# Fitting a nanobody to a DapH/DapD/GlmU-related protein

How does a binder cover a nonpolar patch that has charges all around it? This site on a DapH/DapD/GlmU-related protein from Bacilli presents prolines, a tyrosine, a valine and a leucine, bordered by lysines and acidic side chains that are costly to bury without partners. Nothing here has been tested in the laboratory: structures and outcomes alike are model predictions.

Target sequence: VLAGVIEPPSAQPVILEDDVLIGANAVVLEGVKIGQGSVVAAGAIVTKDVPPYSVAAGIPAKVIKLIDEKTKSKTEIMQELRQL

Starting nanobody: QVQLQESGGGLVQAGSSLRLACAATGSYVSSLDTGWYRQAPGKQRGMVAIINTDGSTNYADSVKGRFTISRDNAKNTVYLQMNSLKPEDTATYYCHALNGYYYPRSDGNSHYWGQGTQVTVSS

Here is the predicted structure of the unmutated complex.
Amino acid sequence: VLAGVIEPPSAQPVILEDDVLIGANAVVLEGVKIGQGSVVAAGAIVTKDVPPYSVAAGIPAKVIKLIDEKTKSKTEIMQELRQL
Amino acid sequence: QVQLQESGGGLVQAGSSLRLACAATGSYVSSLDTGWYRQAPGKQRGMVAIINTDGSTNYADSVKGRFTISRDNAKNTVYLQMNSLKPEDTATYYCHALNGYYYPRSDGNSHYWGQGTQVTVSS
Repeated sequence: VLAGVIEPPSAQPVILEDDVLIGANAVVLEGVKIGQGSVVAAGAIVTKDVPPYSVAAGIPAKVIKLIDEKTKSKTEIMQELRQL
Repeated sequence: QVQLQESGGGLVQAGSSLRLACAATGSYVSSLDTGWYRQAPGKQRGMVAIINTDGSTNYADSVKGRFTISRDNAKNTVYLQMNSLKPEDTATYYCHALNGYYYPRSDGNSHYWGQGTQVTVSS
């Protein structure tokens, strides 16, 4: 139980680095940075930073797949995510 | 201020092993999500392995079964053990760390990069 613990409000922006794809209805909390080349799956709730070149999914979002230098297009990644 | 120093790269023959090390200062590796990335000239950078603060790991398909990431909290160092190396593993390998906390970054950054170490695998 976290009763009595209050985190102060944050005005920090969400930062999306280059080549980021955000799926439909995903939520990215304030202050979160989504690293370059990463994919956030549809419907994910992102509560902490996402490292570059990764795929984050779920609630709360977790890295479920790494994007290496041989990874196919983001279209192929999104199709794979629909089968989860 | 978090700083990352990579070491352990070199020139090896295909089939050989190398162990890369990423030594951190300015924070504990137990508090960081730490990953290894690689980039060959003219190619896009990609992530090959990550170890999270809770100890869980993930790997790119191209390295699964051959590479193992691990953490030594006493030495404040994350390792990448690379076995059965292939010429296509040739790249500059970079260590990356992020502070996984949601709250505002005390030093203005949450993502940190090392300067890279070269791995060359000859046939």

Numbering is sequential along each chain, with no antibody scheme. Each design is made from the parent, the best design so far.

## The proline patch and its charged rim

Is the p.Leu98Val design a stronger or weaker binder than the starting parent?

Prediction: Neither, it is about on par, so the parent stays. In CDR3, leucine and valine both rest against the target's Asp49 and Pro51, so the shorter side chain appears sufficient.

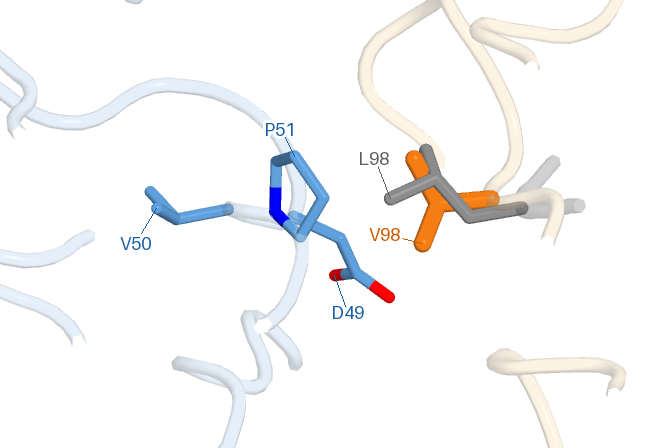
p.Leu98Val beside target Asp49, Val50 and Pro51, with the old side chain gray, the new one orange and target residues blue. Each close-up shows one of several predicted models, with close polar atoms joined by dashes; only those that persist from model to model count as bonds in the text.

Is binding preserved, improved or reduced following p.Asp33Asn + p.Tyr102Gly + p.Arg105Gly?

Prediction: Sharply reduced. In the parent, CDR1's Asp33 forms a salt bridge with target Lys48. CDR3's Tyr102 lies against target Leu29 and Val32 and hydrogen-bonds to the Glu30 backbone, while binder Arg105 only grazes the surface. Losing a charge and a ring, and loosening the loop with glycines, could all contribute, but the design cannot be placed reliably.

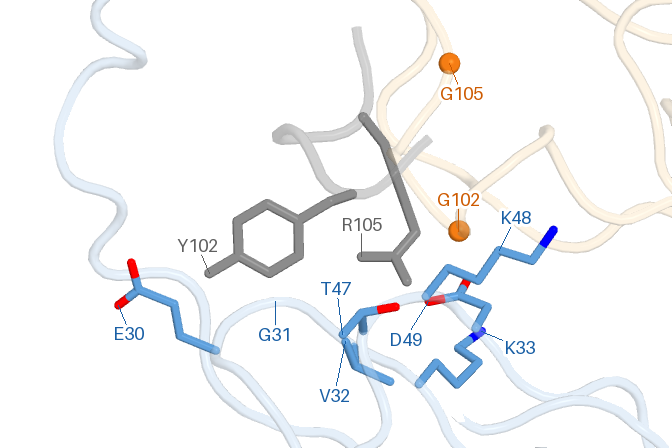
p.Tyr102Gly + p.Arg105Gly laid onto the parent's pose, near target Glu30 to Lys33 and Thr47 to Asp49.

I need a binder at least as good as the parent. Does p.Asp33Tyr clear that bar?

Prediction: No, it falls far short. Tyrosine removes the charge that pairs with target Lys48, and its bulky ring may not fit there. No trustworthy pose emerges to separate these explanations.

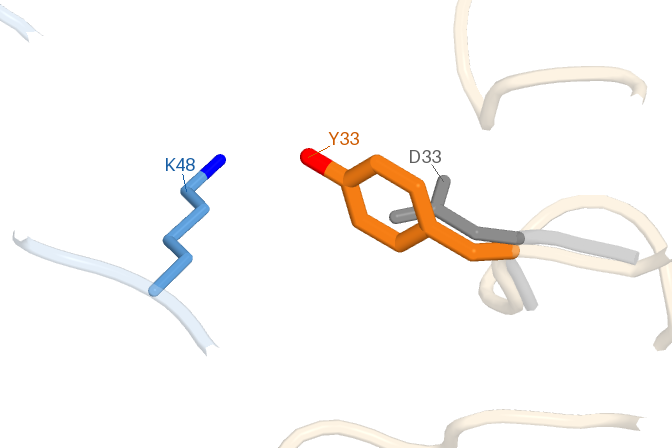
p.Asp33Tyr beside target Lys48.

Could p.Leu98Arg + p.Tyr103Phe boost affinity?

Prediction: No, it likely reduces binding greatly. Binder Leu98 sits on target Asp49 and Pro51, whereas binder Tyr103 has no steady partner. A long, charged arginine crowding the interface is the likelier cause, though neither mutation is isolated and the new pose is uncertain.

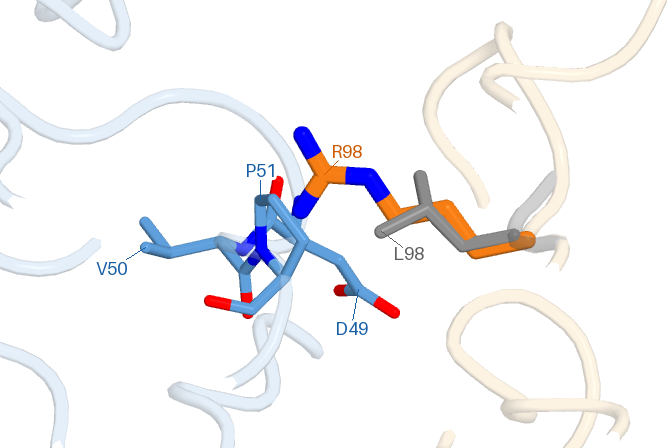
p.Leu98Arg laid onto the parent's pose, near target Asp49, Val50 and Pro51.

## CDR2 and the target's strands

Does p.Tyr59His help or hurt?

Prediction: Neither, and the starting design remains the parent. Either ring at this CDR2 position only brushes target Leu66, leaving little to gain or lose.

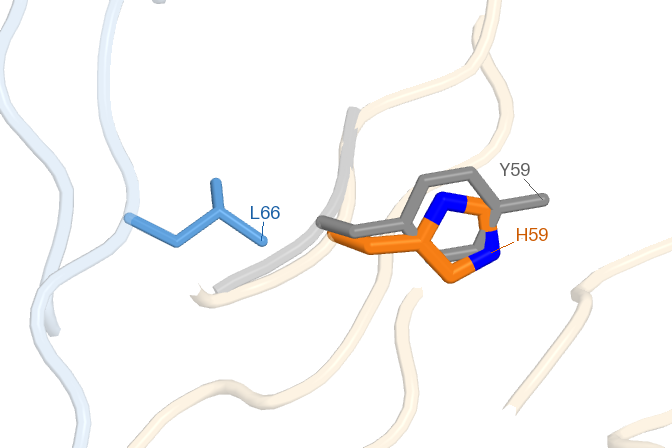
p.Tyr59His beside target Leu66.

Would p.Ile50Tyr strengthen the binder's grip?

Prediction: Yes, and this design becomes the parent. In CDR2, isoleucine reaches only target Leu66, while tyrosine also covers Pro51 and Val63. The broad ring plausibly fills this nonpolar patch better. Elsewhere, the backbone of binder Arg105 gains a hydrogen bond to target Gln12, and binder Arg45 leaves target Tyr53.

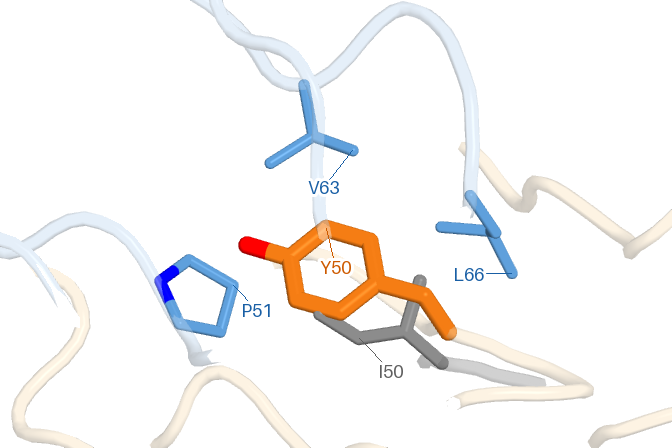
p.Ile50Tyr beside target Pro51, Val63 and Leu66.

Is p.Asp54Tyr + p.Tyr59Pro + p.Ser110Leu a stronger or weaker binder than the parent?

Prediction: Much weaker, with no dependable pose. Binder positions 54 and 59 have little contact to lose, but leucine cannot keep CDR3 Ser110's hydrogen bond to target Asp49. Proline, which lacks a backbone amide hydrogen, may also distort the CDR2 strand. Their shares of the loss are unknown.

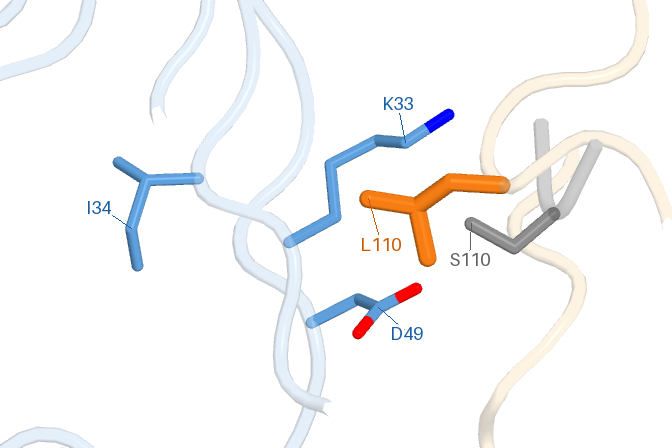
p.Ser110Leu laid onto the parent's pose, near target Lys33, Ile34 and Asp49.

Is binding preserved, improved or reduced following p.Asn52Ser + p.Tyr103Arg?

Prediction: Improved, and both mutations carry forward. Serine gives up a faint CDR2 contact with target Lys48, while arginine in CDR3 settles against target Gly31, which tyrosine only skims. In the framework, Arg45 regains target Tyr53, Gln44 loses a hydrogen bond to it, and Asp61 loses its salt bridge with target Lys65. Closer loop packing may help, but these mixed changes do not fully explain the gain.

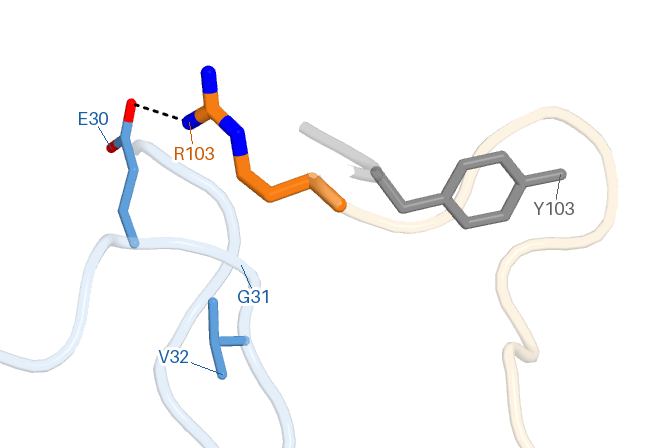
p.Tyr103Arg beside target Glu30, Gly31 and Val32.

## CDR3 and its neighbours around the prolines

Is p.Tyr59Gln + p.Arg103Gln + p.Asn109Lys at least as good as the parent?

Prediction: Yes, it matches the parent without replacing it. Binder Gln103 loosens the contact with target Gly31, position 59 stays marginal, and position 109 loses a faint touch on target Lys33. Framework Asp61 recovers its salt bridge and Ser62 gains a backbone hydrogen bond to target Asp68, possibly compensating.

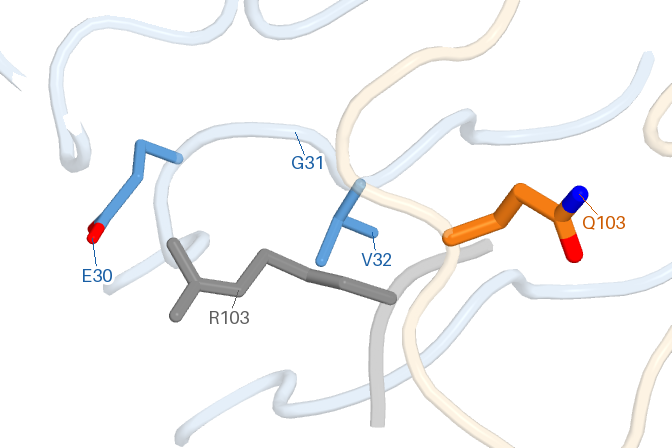
p.Arg103Gln beside target Glu30, Gly31 and Val32.

Could p.His96Leu + p.Gly100Gln + p.Arg105Thr boost affinity?

Prediction: No, binding likely stays level, and the parent is kept. Binder His96 covers target Pro51 and Pro52, but leucine keeps only Pro52. Binder Gln100 trades glycine's backbone hydrogen bond to target Lys48 for packing against Lys48 and Asp49 and a bond to the Asp49 backbone. Position 105 remains peripheral. Binder Asp61 regains its salt bridge while Asp33 loses its own, suggesting that p.Asp33Tyr costs more than just an ion pair.

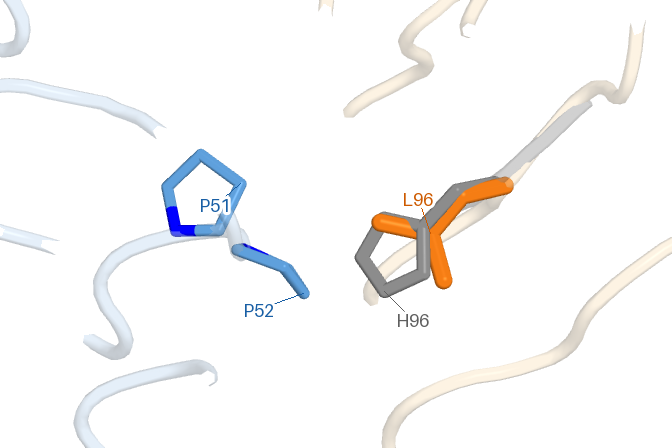
p.His96Leu beside target Pro51 and Pro52.

Does p.Tyr59His + p.Leu98Gln + p.His111Phe help or hurt?

Prediction: It helps, and all three enter the parent. Binder His111 meets target Lys33 and Pro52, and phenylalanine extends that footprint to Glu17, Gly35 and Asp49. Binder Gln98 keeps leucine's packing and adds a hydrogen bond to the target's Asp49 backbone. His59 stays at the margin, and framework Asp61 pairs with target Lys65 again. The CDR3 mutations look most influential, though neither is tested alone.

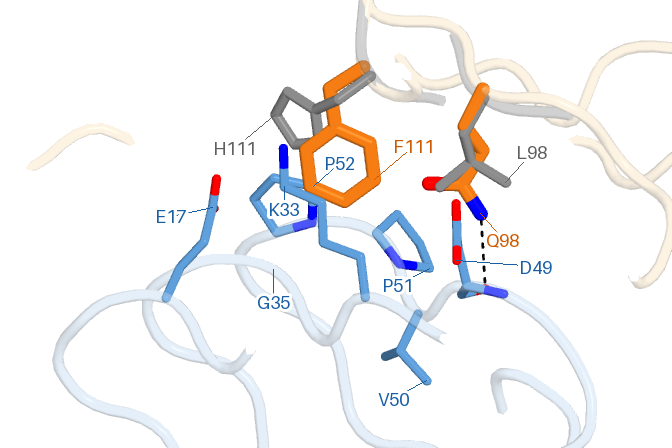
p.Leu98Gln + p.His111Phe among target Glu17, Lys33, Gly35 and Asp49 to Pro52.

Would p.Tyr50Phe + p.Arg105Asn tighten the grip on the target?

Prediction: No, binding stays roughly where it is, and neither mutation is kept. Phenylalanine covers the same target Pro51, Val63 and Leu66, suggesting that the ring matters more than the hydroxyl. Position 105 still just skims target Gln12, and framework Arg38 adds packing against target Glu69.

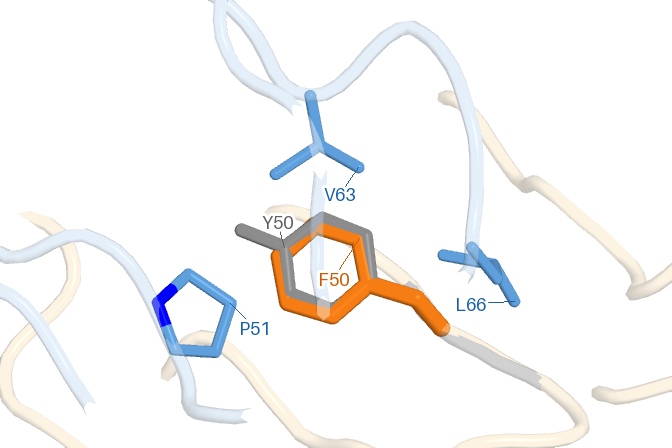
p.Tyr50Phe beside target Pro51, Val63 and Leu66.

Is p.Asn58Ser + p.Ser110Arg a stronger or weaker binder than the parent?

Prediction: About on par, so the parent stands. Where binder Ser110 hardly engages, arginine forms a salt bridge with target Asp49, lies along Lys33 and hydrogen-bonds to the Gly31 backbone. Losses may offset this: the shorter Ser58 in CDR2 keeps target Leu66 but releases Val63, binder Phe111 leaves target Asp49, and binder Arg45 leaves target Tyr53.

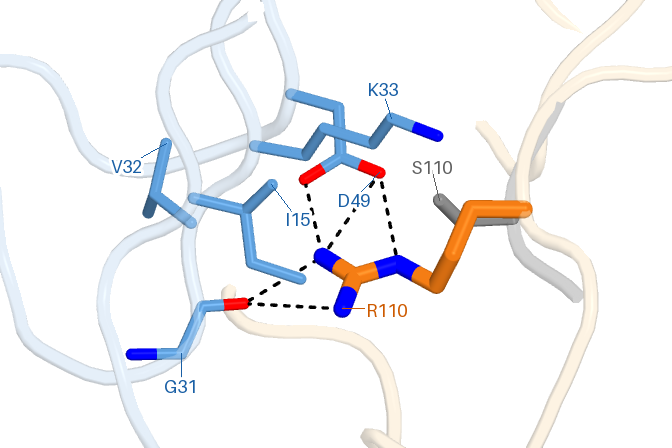
p.Ser110Arg near target Gly31, Lys33 and Asp49.

Does p.His96Val give a binder at least as good as the parent?

Prediction: No, it falls short. Histidine lies against target Pro51 and Pro52, whereas valine makes no steady contact, apparently lacking the reach that leucine partly retains. Binder Phe111 picks up target Val50 and Pro51 without making up the difference, and framework Gln44 loses target Tyr53.

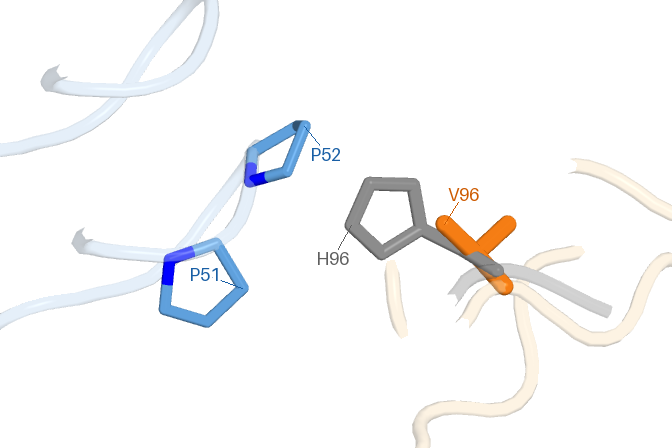
p.His96Val beside target Pro51 and Pro52.

## From the loop edges to the nonpolar centre

Could p.Arg105Lys boost affinity?

Prediction: No, binding likely stays level, and arginine remains. Both positive side chains merely graze target Gln12, with lysine also brushing Gly31, as expected of a position at the fringe.

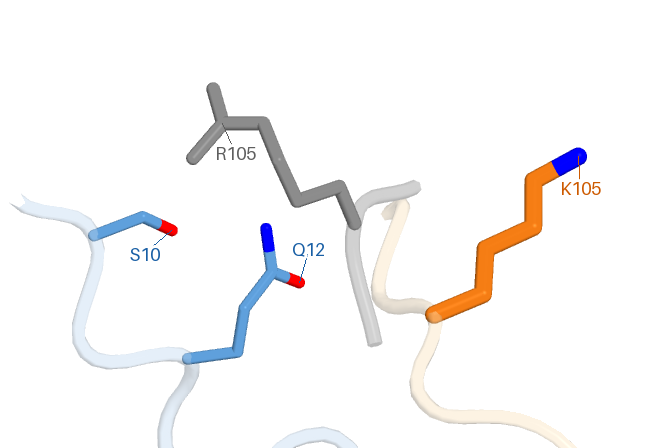
p.Arg105Lys near target Ser10 and Gln12.

Does p.Asp54Tyr + p.Tyr101Glu + p.Ser110Thr help or hurt?

Prediction: Neither, so the parent is unchanged. In this parent, Asp54 has a salt bridge with target Lys62, which tyrosine exchanges for a faint touch on Lys48. Binder Thr110 gains a hydrogen bond to target Asp49, perhaps balancing that loss. At position 101, glutamate engages target Lys48 as little as tyrosine does, despite its complementary charge.

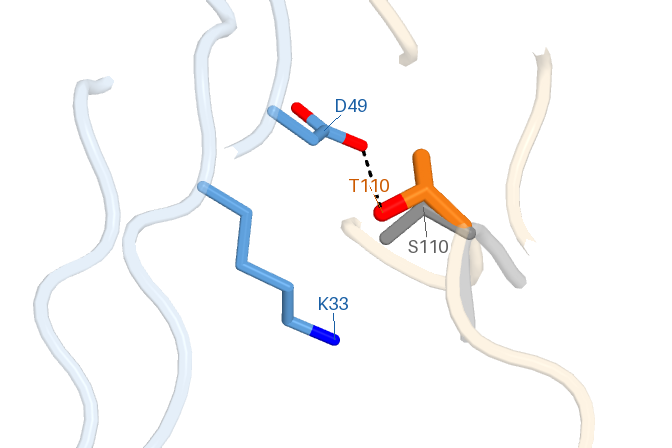
p.Ser110Thr beside target Lys33 and Asp49.

Would p.Gln98His strengthen the binder's hold?

Prediction: No, binding stays about the same, and glutamine is retained. Histidine keeps the packing against target Asp49 and Pro51 but drops the bond to the Asp49 backbone. That bond therefore seems dispensable, which indirectly points to binder Phe111 in the earlier gain.

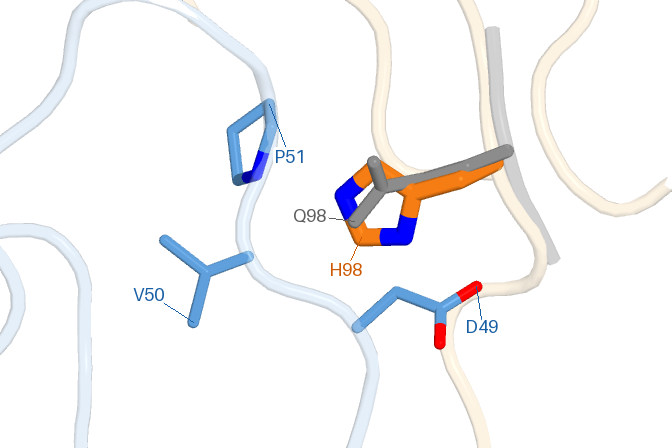
p.Gln98His beside target Asp49, Val50 and Pro51.

Is p.Tyr50Leu + p.Gly100Phe + p.Arg105His a stronger or weaker binder than the parent?

Prediction: Weaker. Leucine still reaches target Pro51, Val63 and Leu66, and position 105 remains marginal. Binder Phe100 leans on target Lys48 in place of glycine's backbone hydrogen bond. Nearby Tyr102 loses target Leu29 and the Glu30 backbone, and framework Arg38 loses its salt bridge with target Glu69. Phenylalanine may displace CDR3, though losing the ring at position 50 could also matter.

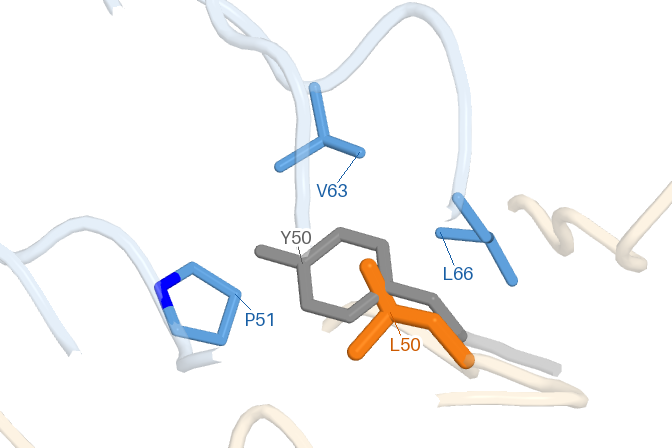
p.Tyr50Leu beside target Pro51, Val63 and Leu66.

## The whole interface

The best design carries p.Ile50Tyr + p.Asn52Ser + p.Tyr59His + p.Leu98Gln + p.Tyr103Arg + p.His111Phe. It is predicted to bind far better than the start, with a confidently modelled interface.

Final nanobody: QVQLQESGGGLVQAGSSLRLACAATGSYVSSLDTGWYRQAPGKQRGMVAYISTDGSTNHADSVKGRFTISRDNAKNTVYLQMNSLKPEDTATYYCHAQNGYYRPRSDGNSFYWGQGTQVTVSS

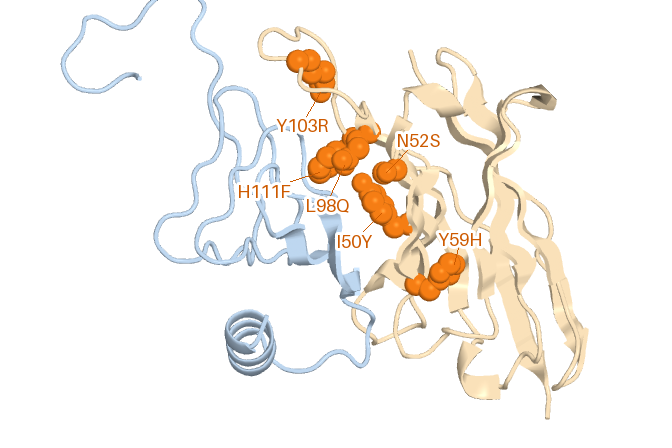
The final complex, with the target pale blue, the binder pale orange and side chains that differ from the start as orange spheres.

What does this target want from a binder?

The predictions favor broad packing around its prolines. The clearest cases are an aromatic ring at binder position 50, spanning target Pro51, Val63 and Leu66, and a side chain at 96 with histidine's reach. Phenylalanine at 111 and the Ser52 and Arg103 pair are also favored, though only as parts of combined mutations.

Around this centre, the favored design keeps a small, acidic Asp33 and the Gly100 backbone facing target Lys48, and aromatic Tyr102 over target Leu29 and Val32. Framework Tyr37 and Met47 cover the target's Pro51 to Ser54 stretch, while Arg38 and Asp61 supply salt bridges, although no mutation tests these four. Position 105 is permissive, and 98 accepts several uncharged side chains.

The predictions argue against tyrosine at 33 and valine at 96. Less certainly, since they appear only in combinations, they disfavor arginine at 98, proline at 59, phenylalanine at 100 and glycine at 102. Extra polar contacts at position 110 bring no predicted net gain when other contacts are lost alongside them.